Shaping a minibinder against an AraC effector-binding domain

A tryptophan on one of the target's helices is the landmark of this site. Around it lie phenylalanine, tyrosine and valine side chains, with polar and charged residues toward the edges. The target is a bacterial AraC effector-binding domain-containing protein, and the binder is a 66-residue helical miniprotein that meets it mainly through its first helix.

Target sequence: MQAMHIVHQDQAIHVFGIELRTSNDEAMQTIPPHWQRFSQEAVPANIPGKISDDVYAVYTHFDHAGSNNQGVYSLILGAQVHPHTPLPGGLARAVIPASRRAVFPVEKGRFDLVGEKWQEIWRRNELPKTFIVEYERYTAQGDIDIFIGLDKEAARA

Starting binder sequence: MSKEDAEKLLTKQILLGSMIQYYRWYEELARKGKMTPKQKKKYKKFLKEFKKFLKEFDKFLKRISQ

This is the structural model for those sequences.
């Protein structure tokens, strides 16, 4: 299993998907049904302009964006699309801005360990997390990565 | 396997992983004796949905393996 590492995302990533408004207090009751909806409605088949077949879970629109992950946020489940693709009715857009990101890989094929990885991430209080947009990316090959937005380096560690 | 089936498989694998995590969380609460009556009711409903999903996923896997 690969350790956490830093990447520089040079361009914004645009995601179309289905939106859930929720909070960490409600997540255990709201997020699994949202994935169930994603599956039952075959959402990936209905997204125009896809760049890849990767599945994106984007956490954004935090009540306390810029500060913390308390309160209400959006979870958008979907796929990456070309930036100029028109947004169809019934879908929401998430924009993952160009940014520095901490990448937390999950062991390949271990879709059941994503929550455990989030617990590790939440314990990493030393990281200068932005709390603007966080996301998970899933590939058909079983690669699973969680991407955490970071501020510009605070005064050179 | 078609592109459509590959997309459905990935989505179902992610959902299965989510349900396994939820199942483990409930089982740990039960083991510790920490489930409220409201949580017990939700867990019973969840187990019905989980069993239904497992049957549907098994059927899907058999279909795409042909």
């Amino acid at each position: 299993m690969q350790a956490m590492h830093i990447v520089h995302q040079d361009q914004a990533i645009h995601v179309f998907g289905i939106e859930l408004r929720t909070s960490n207090d409600e997540a255990m009751q709201t997020i699994p049904p949202h994935w169930q909806r994603f599956s039952q409605e075959a959402v990936p088949a209905n997204i125009p302009g896809k760049i890849s077949d990767d599945v994106y879970a984007v956490y954004t629109h935090f009540d306390h964006a810029g500060s913390n992950n308390q309160g209400v946020y959006s979870l958008i489940l979907g796929a990456q699309v070309h930036p100029h693709t028109p947004l169809p009715g019934g879908l929401a857009r998430a924009v993952i801005p160009a940014s520095r990101r901490a990448v937390f890989p999950v062991e390949k094929g271990r879709f059941d360990l994503v929550g455990e990885k989030w617990q590790e991430i939440w314990r990493r209080n030393e990281l200068p997390k932005t709390f603007i947009v966080e996301y998970e990316r899933y590939t058909a090959q079983g690669d699973i990565d969680i991407f955490i937005g970071l501020d510009k380096e605070a005064a050179r560690a | 396997m078609s592109k459509e089936d590959a997309e459905k498989l990935l989505t179902k694998q992610i959902l299965l992983g989510s349900m396994i995590q939820y199942y483990r969380w409930y089982e740990e609460l039960a083991r510790k004796g920490k489930m409220t009556p409201k949580q017990k009711k939700k867990y019973k409903k969840f187990l019905k949905e989980f069993k239904k999903f497992l049957k549907e996923f098994d059927k899907f896997l058999k279909r795409i393996s042909q």

No experiment stands behind the structures or binding outcomes described here; all are computed predictions. Each design makes one or more replacements in the running best, which at first is the starting binder.

1. I20Y replaces an isoleucine on the binder's first helix that rests against the target's Asp112. Predicted affinity declines from the running best. The tyrosine only grazes Asp112, and the binder's Arg24 also loses its close packing with that residue. The larger ring probably fits this spot less well than the compact isoleucine, so Ile20 stays.

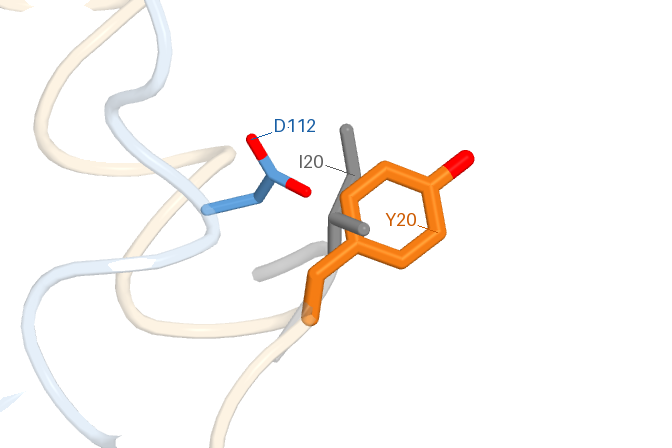
I20Y beside the target's Asp112, with the old side chain in gray, the new one in orange and target residues in blue. Throughout, dashed lines are the polar contacts of just the one model drawn; the text follows the consensus of the predictions, so the two can differ.

2. I14R puts a long, charged side chain in place of the binder's Ile14, which sits among the target's Trp35, Val55, Phe111 and Tyr138. Computed against the running best, the replacement is strongly negative for binding. No reliable bound arrangement emerges, so new contacts cannot be described. Arginine is plausibly too large for the space, with the added cost of burying a charge among nonpolar groups. Ile14 is retained.

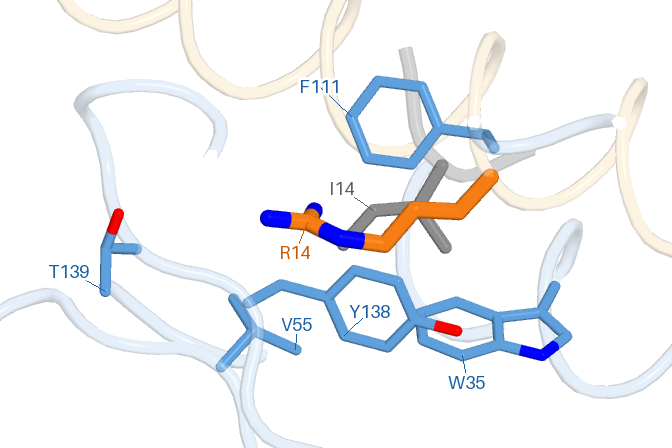
I14R with the target's Trp35, Val55, Phe111, Tyr138 and Thr139.

3. I14F exchanges the same isoleucine, with the same nonpolar neighbors, for an aromatic ring. The predicted consequence is greatly weakened binding. Again the binder cannot be placed with confidence. Since phenylalanine is hydrophobic, charge alone cannot account for both results at this position, and a limit on size is the likelier common cause. The starting binder remains the running best.

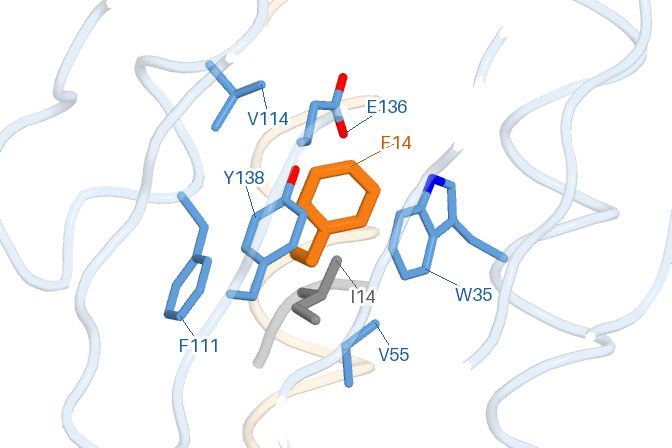
I14F with target residues including Trp35, Val55, Phe111 and Tyr138.

4. L54K alters a leucine on the binder's second helix that has no consistent contact with the target. Predicted affinity improves over the running best. The lysine also stays clear of the target, although the binder's Glu7 now lies against the target's Pro44. These contacts do not explain the gain, which may arise indirectly from the way the two binder helices sit together. L54K is carried forward.

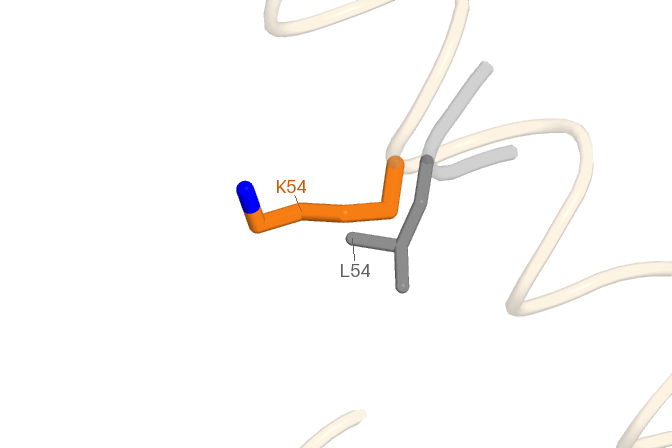
L54K, with no target residue near enough to be drawn.

5. K8Q, Q21S and Q39L are made together. The binder's Lys8 and Gln39 make no lasting target contact, while its Gln21 touches the target's Asp112 and hydrogen bonds to the backbone of Phe111 and Gly115. The computed outcome is positive for binding. Gln8 now hydrogen bonds to the target's Ser39, including its backbone, and Ser21 bonds to the backbone of Asp112 and Gly115. Leu39 remains out of contact. Elsewhere on the binder, Lys12 bonds to Ser39, Leu15 reaches the target's Pro32 and Tyr22 reaches its Ile31, while Glu7 and Arg24 lose some packing. The new hydrogen bonds may help, but no single replacement can be credited. All three are carried forward.

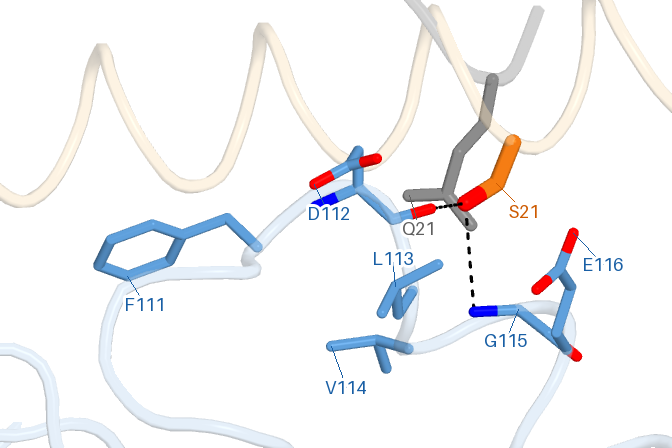
Q21S beside the stretch of target from Phe111 to Glu116.

6. S18H, Y26W and L29M all fall on the binder's first helix. Ser18 lightly brushes the target's Ile31, Pro32, Trp35 and Phe111. Tyr26 and Leu29 both touch the target's Met28, and Tyr26 also hydrogen bonds to its Gln29. The predicted consequence is weakened binding. His18 presses against Trp35 and hydrogen bonds to it, but Trp26 keeps only the Met28 contact and Met29 no longer engages the target. The binder's Ser21 loses its bonds to the target backbone as well. The larger side chains may shift the helix, though their effects cannot be separated. None is kept.

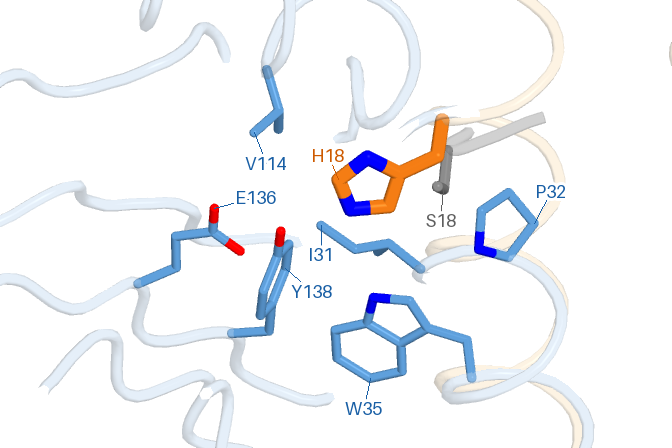
S18H with target residues including Ile31, Pro32, Trp35 and Tyr138.

7. Q13A shortens a binder glutamine that lies against the target's Phe111. Affinity is predicted to fall below that of the running best. Alanine still touches the ring, and Arg24 regains packing with Asp112. However, Ser21 loses its bond to the Asp112 backbone, and the binder's Tyr22 and Leu29 part from the target's Ile31 and Met28, respectively. A longer side chain probably covers Phe111 better and helps to seat the helix. Gln13 stays.

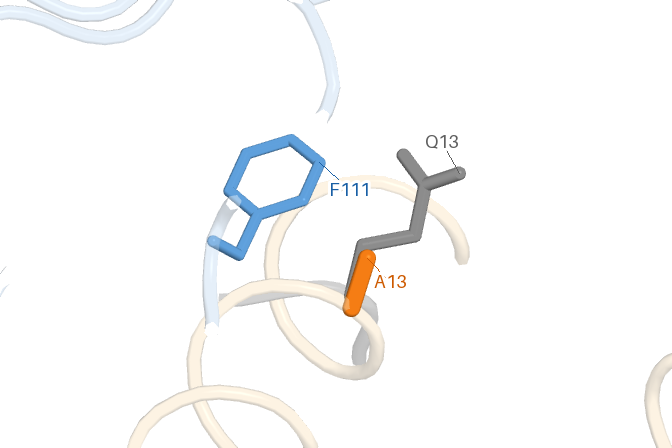
Q13A next to the target's Phe111.

8. K3R changes a lysine near the binder's N terminus that, in the running best, only just reaches the target's Asp53. The computed outcome is flat for binding. Arginine forms a salt bridge with Asp53 but also comes close to the target's positively charged Lys50. Attraction and repulsion may roughly cancel, and the replacement is not adopted.

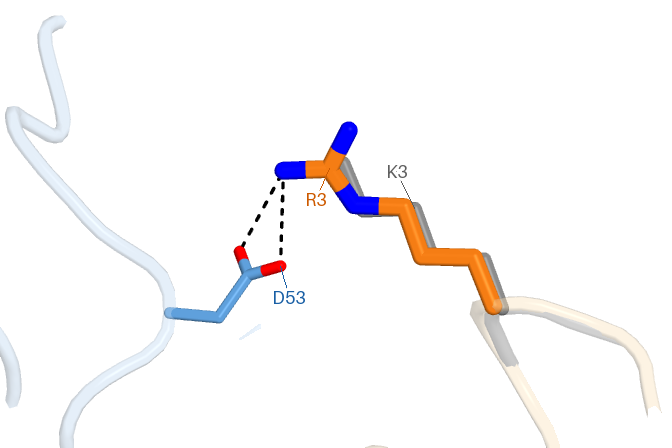
K3R near the target's Asp53.

9. Q13E gives a negative charge to the binder side chain lying against the target's Phe111. The predicted consequence is preserved binding. Glutamate, nearly identical to glutamine in shape, keeps the contact. Taken with the alanine result, this suggests that length matters more here than the terminal group. The running best keeps Gln13.

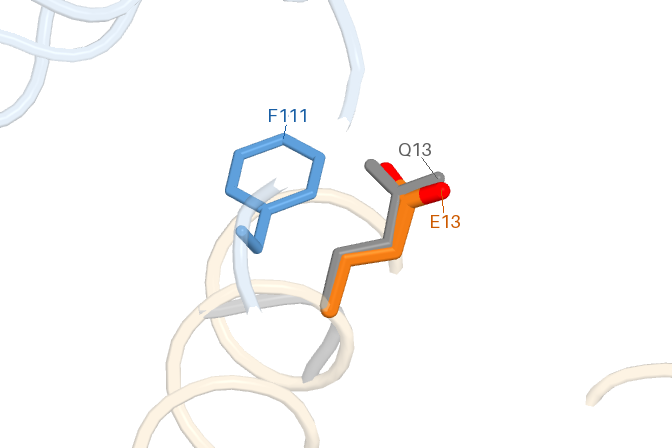
Q13E next to the target's Phe111.

10. K12R replaces the binder lysine that hydrogen bonds to the target's Ser39. Predicted affinity shows no real departure from the running best. Arginine makes only glancing contact with Ser39, and the binder's Ser21 loses its bond to the Gly115 backbone. These hydrogen bonds appear to contribute little, perhaps because water can satisfy the same groups. Lys12 remains.

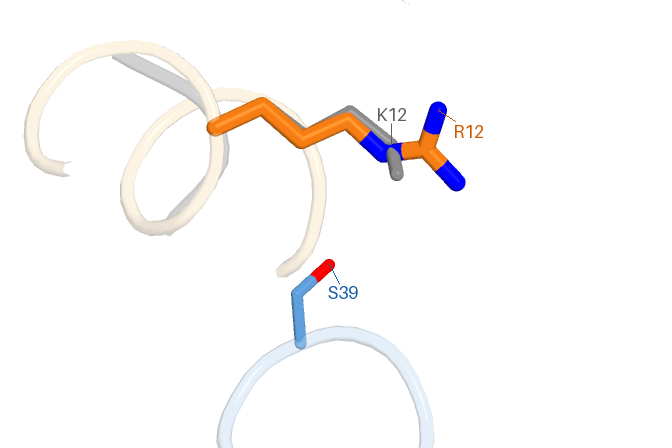
K12R beside the target's Ser39.

11. S21Y puts a large ring in place of the binder serine bonded to the target backbone at Asp112 and Gly115. Computed against the running best, it is neutral for binding. Tyrosine gives up those bonds, lies along the target's Gly115, Glu116 and Gln119, and hydrogen bonds to Gln119. Elsewhere, Glu7 and Arg24 gain packing, Tyr22 and Leu29 lose some, and Arg24 loses a bond to the Asp112 backbone. The position seems open enough to trade one set of contacts for another. Ser21 stays.

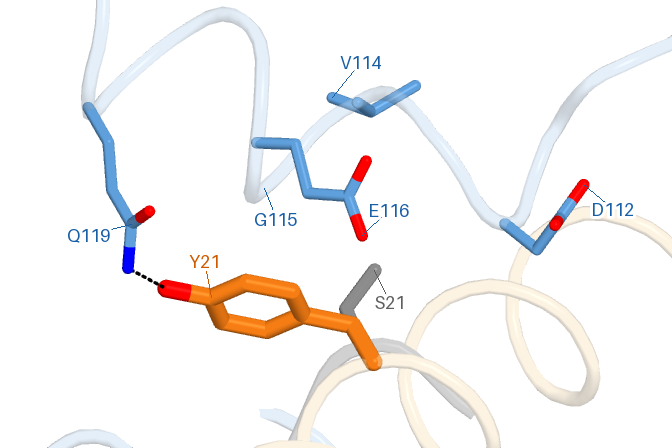
S21Y with target residues including Asp112, Gly115, Glu116 and Gln119.

12. K42N shortens and neutralizes a lysine on the binder's second helix that touches the target's Gln29. Binding is expected to be preserved. Asparagine maintains the contact, while the binder's Phe46 reaches the target's Pro32 and its Glu49 hydrogen bonds to Gln36. In exchange, Gln8 lets go of Ser39 and Leu15 leaves Pro32. Gains on the second helix apparently offset losses on the first, and the replacement is set aside.

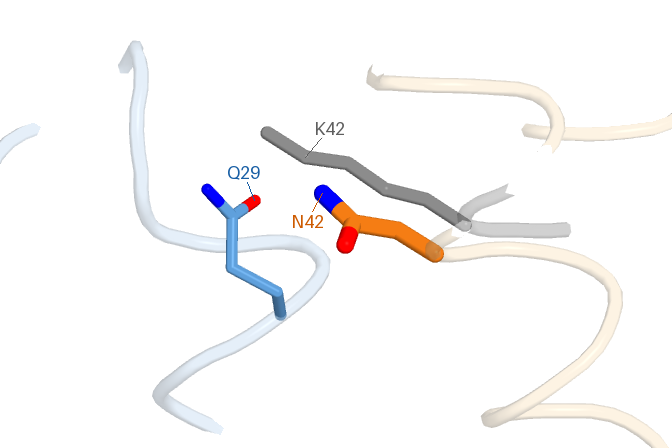
K42N beside the target's Gln29.

13. Y22A removes a binder ring that spreads across the target's Ala27, Met28, Ile31 and Pro32. Predicted affinity rises above that of the running best. Alanine touches only Met28, and the binder's Gln8 and Lys12 lose their hydrogen bonds to Ser39. However, Trp25 now meets the target's Gln29, and Glu7 returns to Pro44. The tyrosine may have been a wedge that kept the helix from settling, a reminder that a side chain can touch many neighbors without fitting them well. Y22A is carried forward.

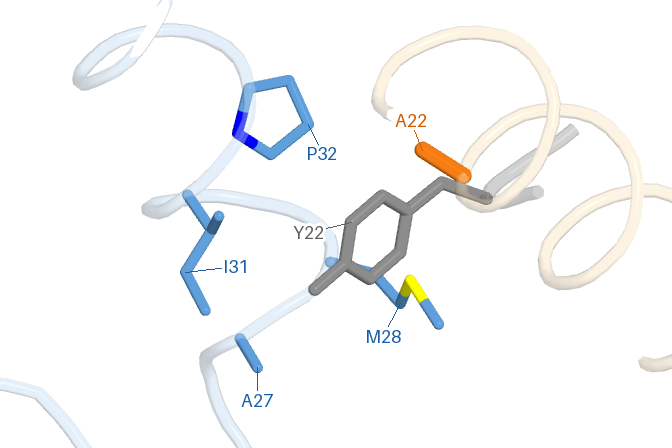
Y22A with the target's Ala27, Met28, Ile31 and Pro32.

14. I14A trims the binder isoleucine lodged among the target's Trp35, Val55, Phe111 and Tyr138. The computed outcome is essentially flat for binding. Alanine keeps contact with Trp35 and Tyr138 only. The binder's Ser21 recovers a bond to the Gly115 backbone, and its Arg24 moves away from the target's like-charged Arg110, while Leu10 and Trp25 lose some packing. Set beside arginine and phenylalanine, alanine suggests that this pocket tolerates spare room far better than crowding. Ile14 stays.

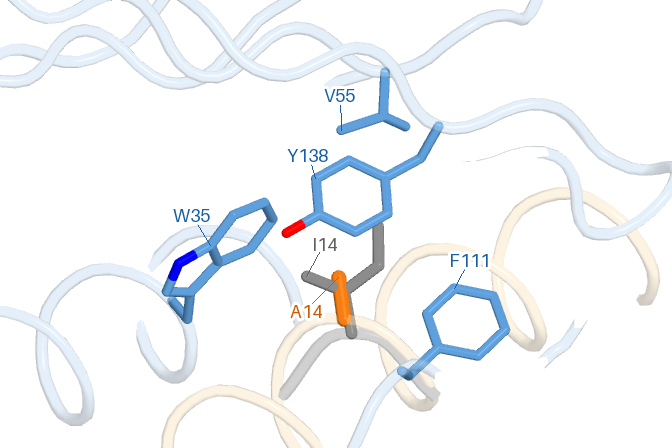
I14A with the target's Trp35, Val55, Phe111 and Tyr138.

15. L10V, R24Q and K42R are combined. The binder's Leu10 nestles against the target's Val55, Phe111, Tyr138, Thr139 and Ala140. Arg24 forms a salt bridge with the target's Asp112 and bonds to its backbone, though it lies near Arg110, and Lys42 skims Gln29. The predicted consequence is weaker binding. Val10 just reaches Val55, and Gln24 leaves Asp112 for a faint contact with Glu116. Arg42 touches Gln29 and gains a salt bridge to the target's Glu26, while Glu7 and Trp25 lose some packing. The lost nonpolar contacts and Asp112 pairing are both plausible causes, but neither is isolated. The set is dropped.

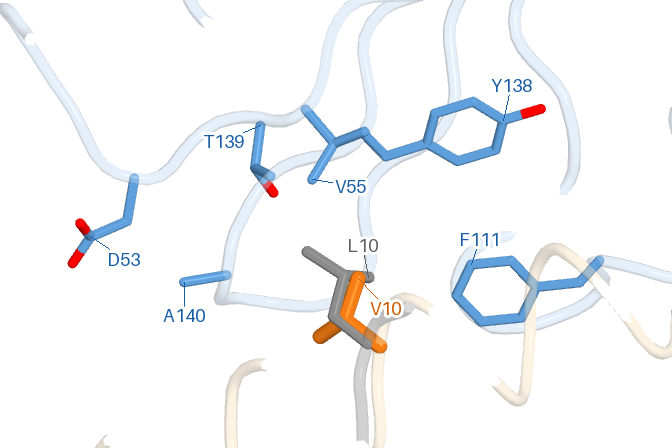
L10V with target residues including Val55, Phe111, Tyr138, Thr139 and Ala140.

16. L15F enlarges a binder leucine that leans on the target's Trp35 and Gln36. Predicted affinity stays level with the running best. Phenylalanine keeps both contacts and extends to Pro32. The binder's Gln8 and Thr11 gain hydrogen bonds to Ser39, while Leu10 loses the target's Ala140. Unlike position 14, this position appears to have room for a ring, though it gains nothing from one. Leu15 is retained.

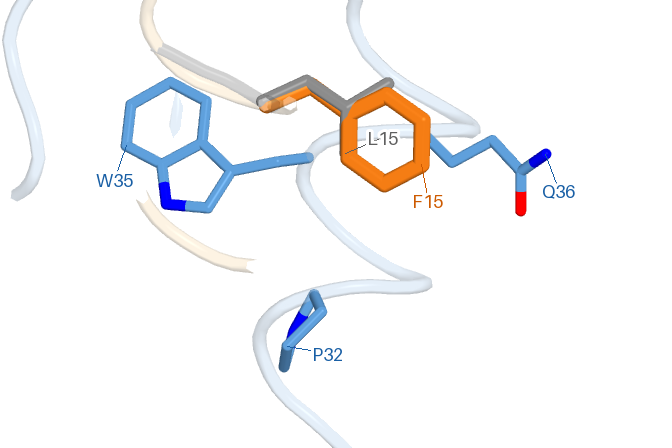
L15F with the target's Pro32, Trp35 and Gln36.

17. S21V replaces a binder serine that, in the present running best, only brushes the target's Met28, Asp112 and Gly115. The computed effect on binding is neutral. Valine fits more closely against these residues, while Leu10 again loses Ala140. As with tyrosine, the result suggests a permissive position where added contact counts for little. Ser21 stays.

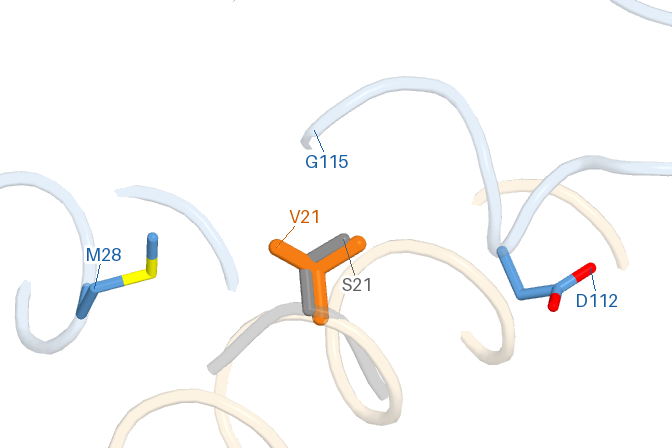
S21V with the target's Met28, Asp112 and Gly115.

18. E49A removes a charge from the binder's second helix, where Glu49 makes slight contact with the target's Gln36. The predicted consequence is preserved binding. Alanine makes no regular contact with the target, so the glutamate's marginal one was probably dispensable. The running best is unchanged.

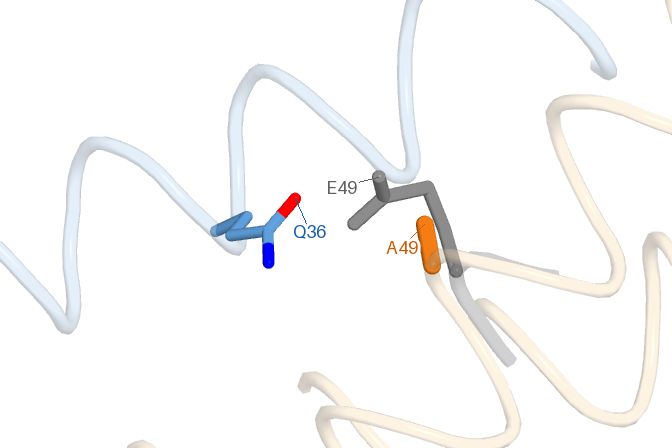
E49A near the target's Gln36.

The best design overall is design 13, which carries K8Q, Q21S, Y22A, Q39L and L54K. It is predicted to bind far better than the starting binder, and its interface is modelled with confidence.

Final binder sequence: MSKEDAEQLLTKQILLGSMISAYRWYEELARKGKMTPKLKKKYKKFLKEFKKFKKEFDKFLKRISQ

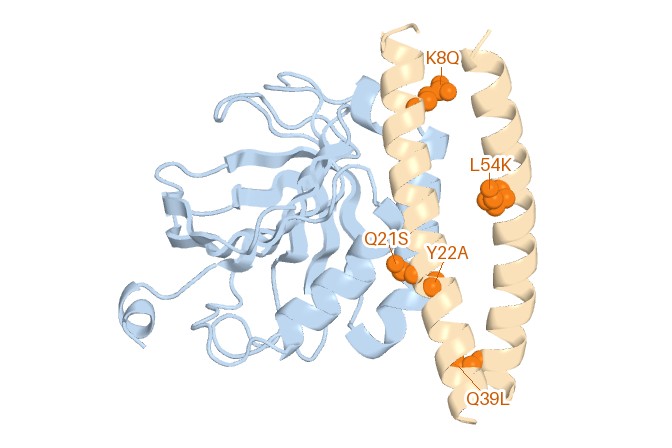
The final complex, with the target in pale blue, the binder in pale orange and the side chains that differ from the start as orange spheres.

For this target, the predictions favor a helix that lays moderately sized nonpolar side chains over the patch formed by Trp35, Val55, Phe111 and Tyr138. On the binder, Leu10, Ile14 and Leu15 carry this core. Position 14 accepts isoleucine or alanine, while position 15 accepts leucine or phenylalanine. Position 13 prefers the length of glutamine or glutamate against the target's Phe111, and position 20 prefers isoleucine to tyrosine beside its Asp112. Near the target's Met28 and Gln29, the favored arrangement is a small alanine at binder position 22, with Trp25 and Tyr26 close by.

At the edges, the best model pairs the binder's Lys3, Glu7 and Arg24 with the target's Asp53, Lys50 and Asp112, respectively. Binder positions 3, 12, 21, 42 and 49 each tolerate some variation, and position 54 favors lysine over leucine despite lying outside the interface. The predictions argue most strongly against arginine or phenylalanine at position 14. They also disfavor tyrosine at 20 or 22, alanine at 13, and the two combined changes that enlarge positions 18 and 26 while altering 29, or shorten Leu10 and Arg24 while altering 42.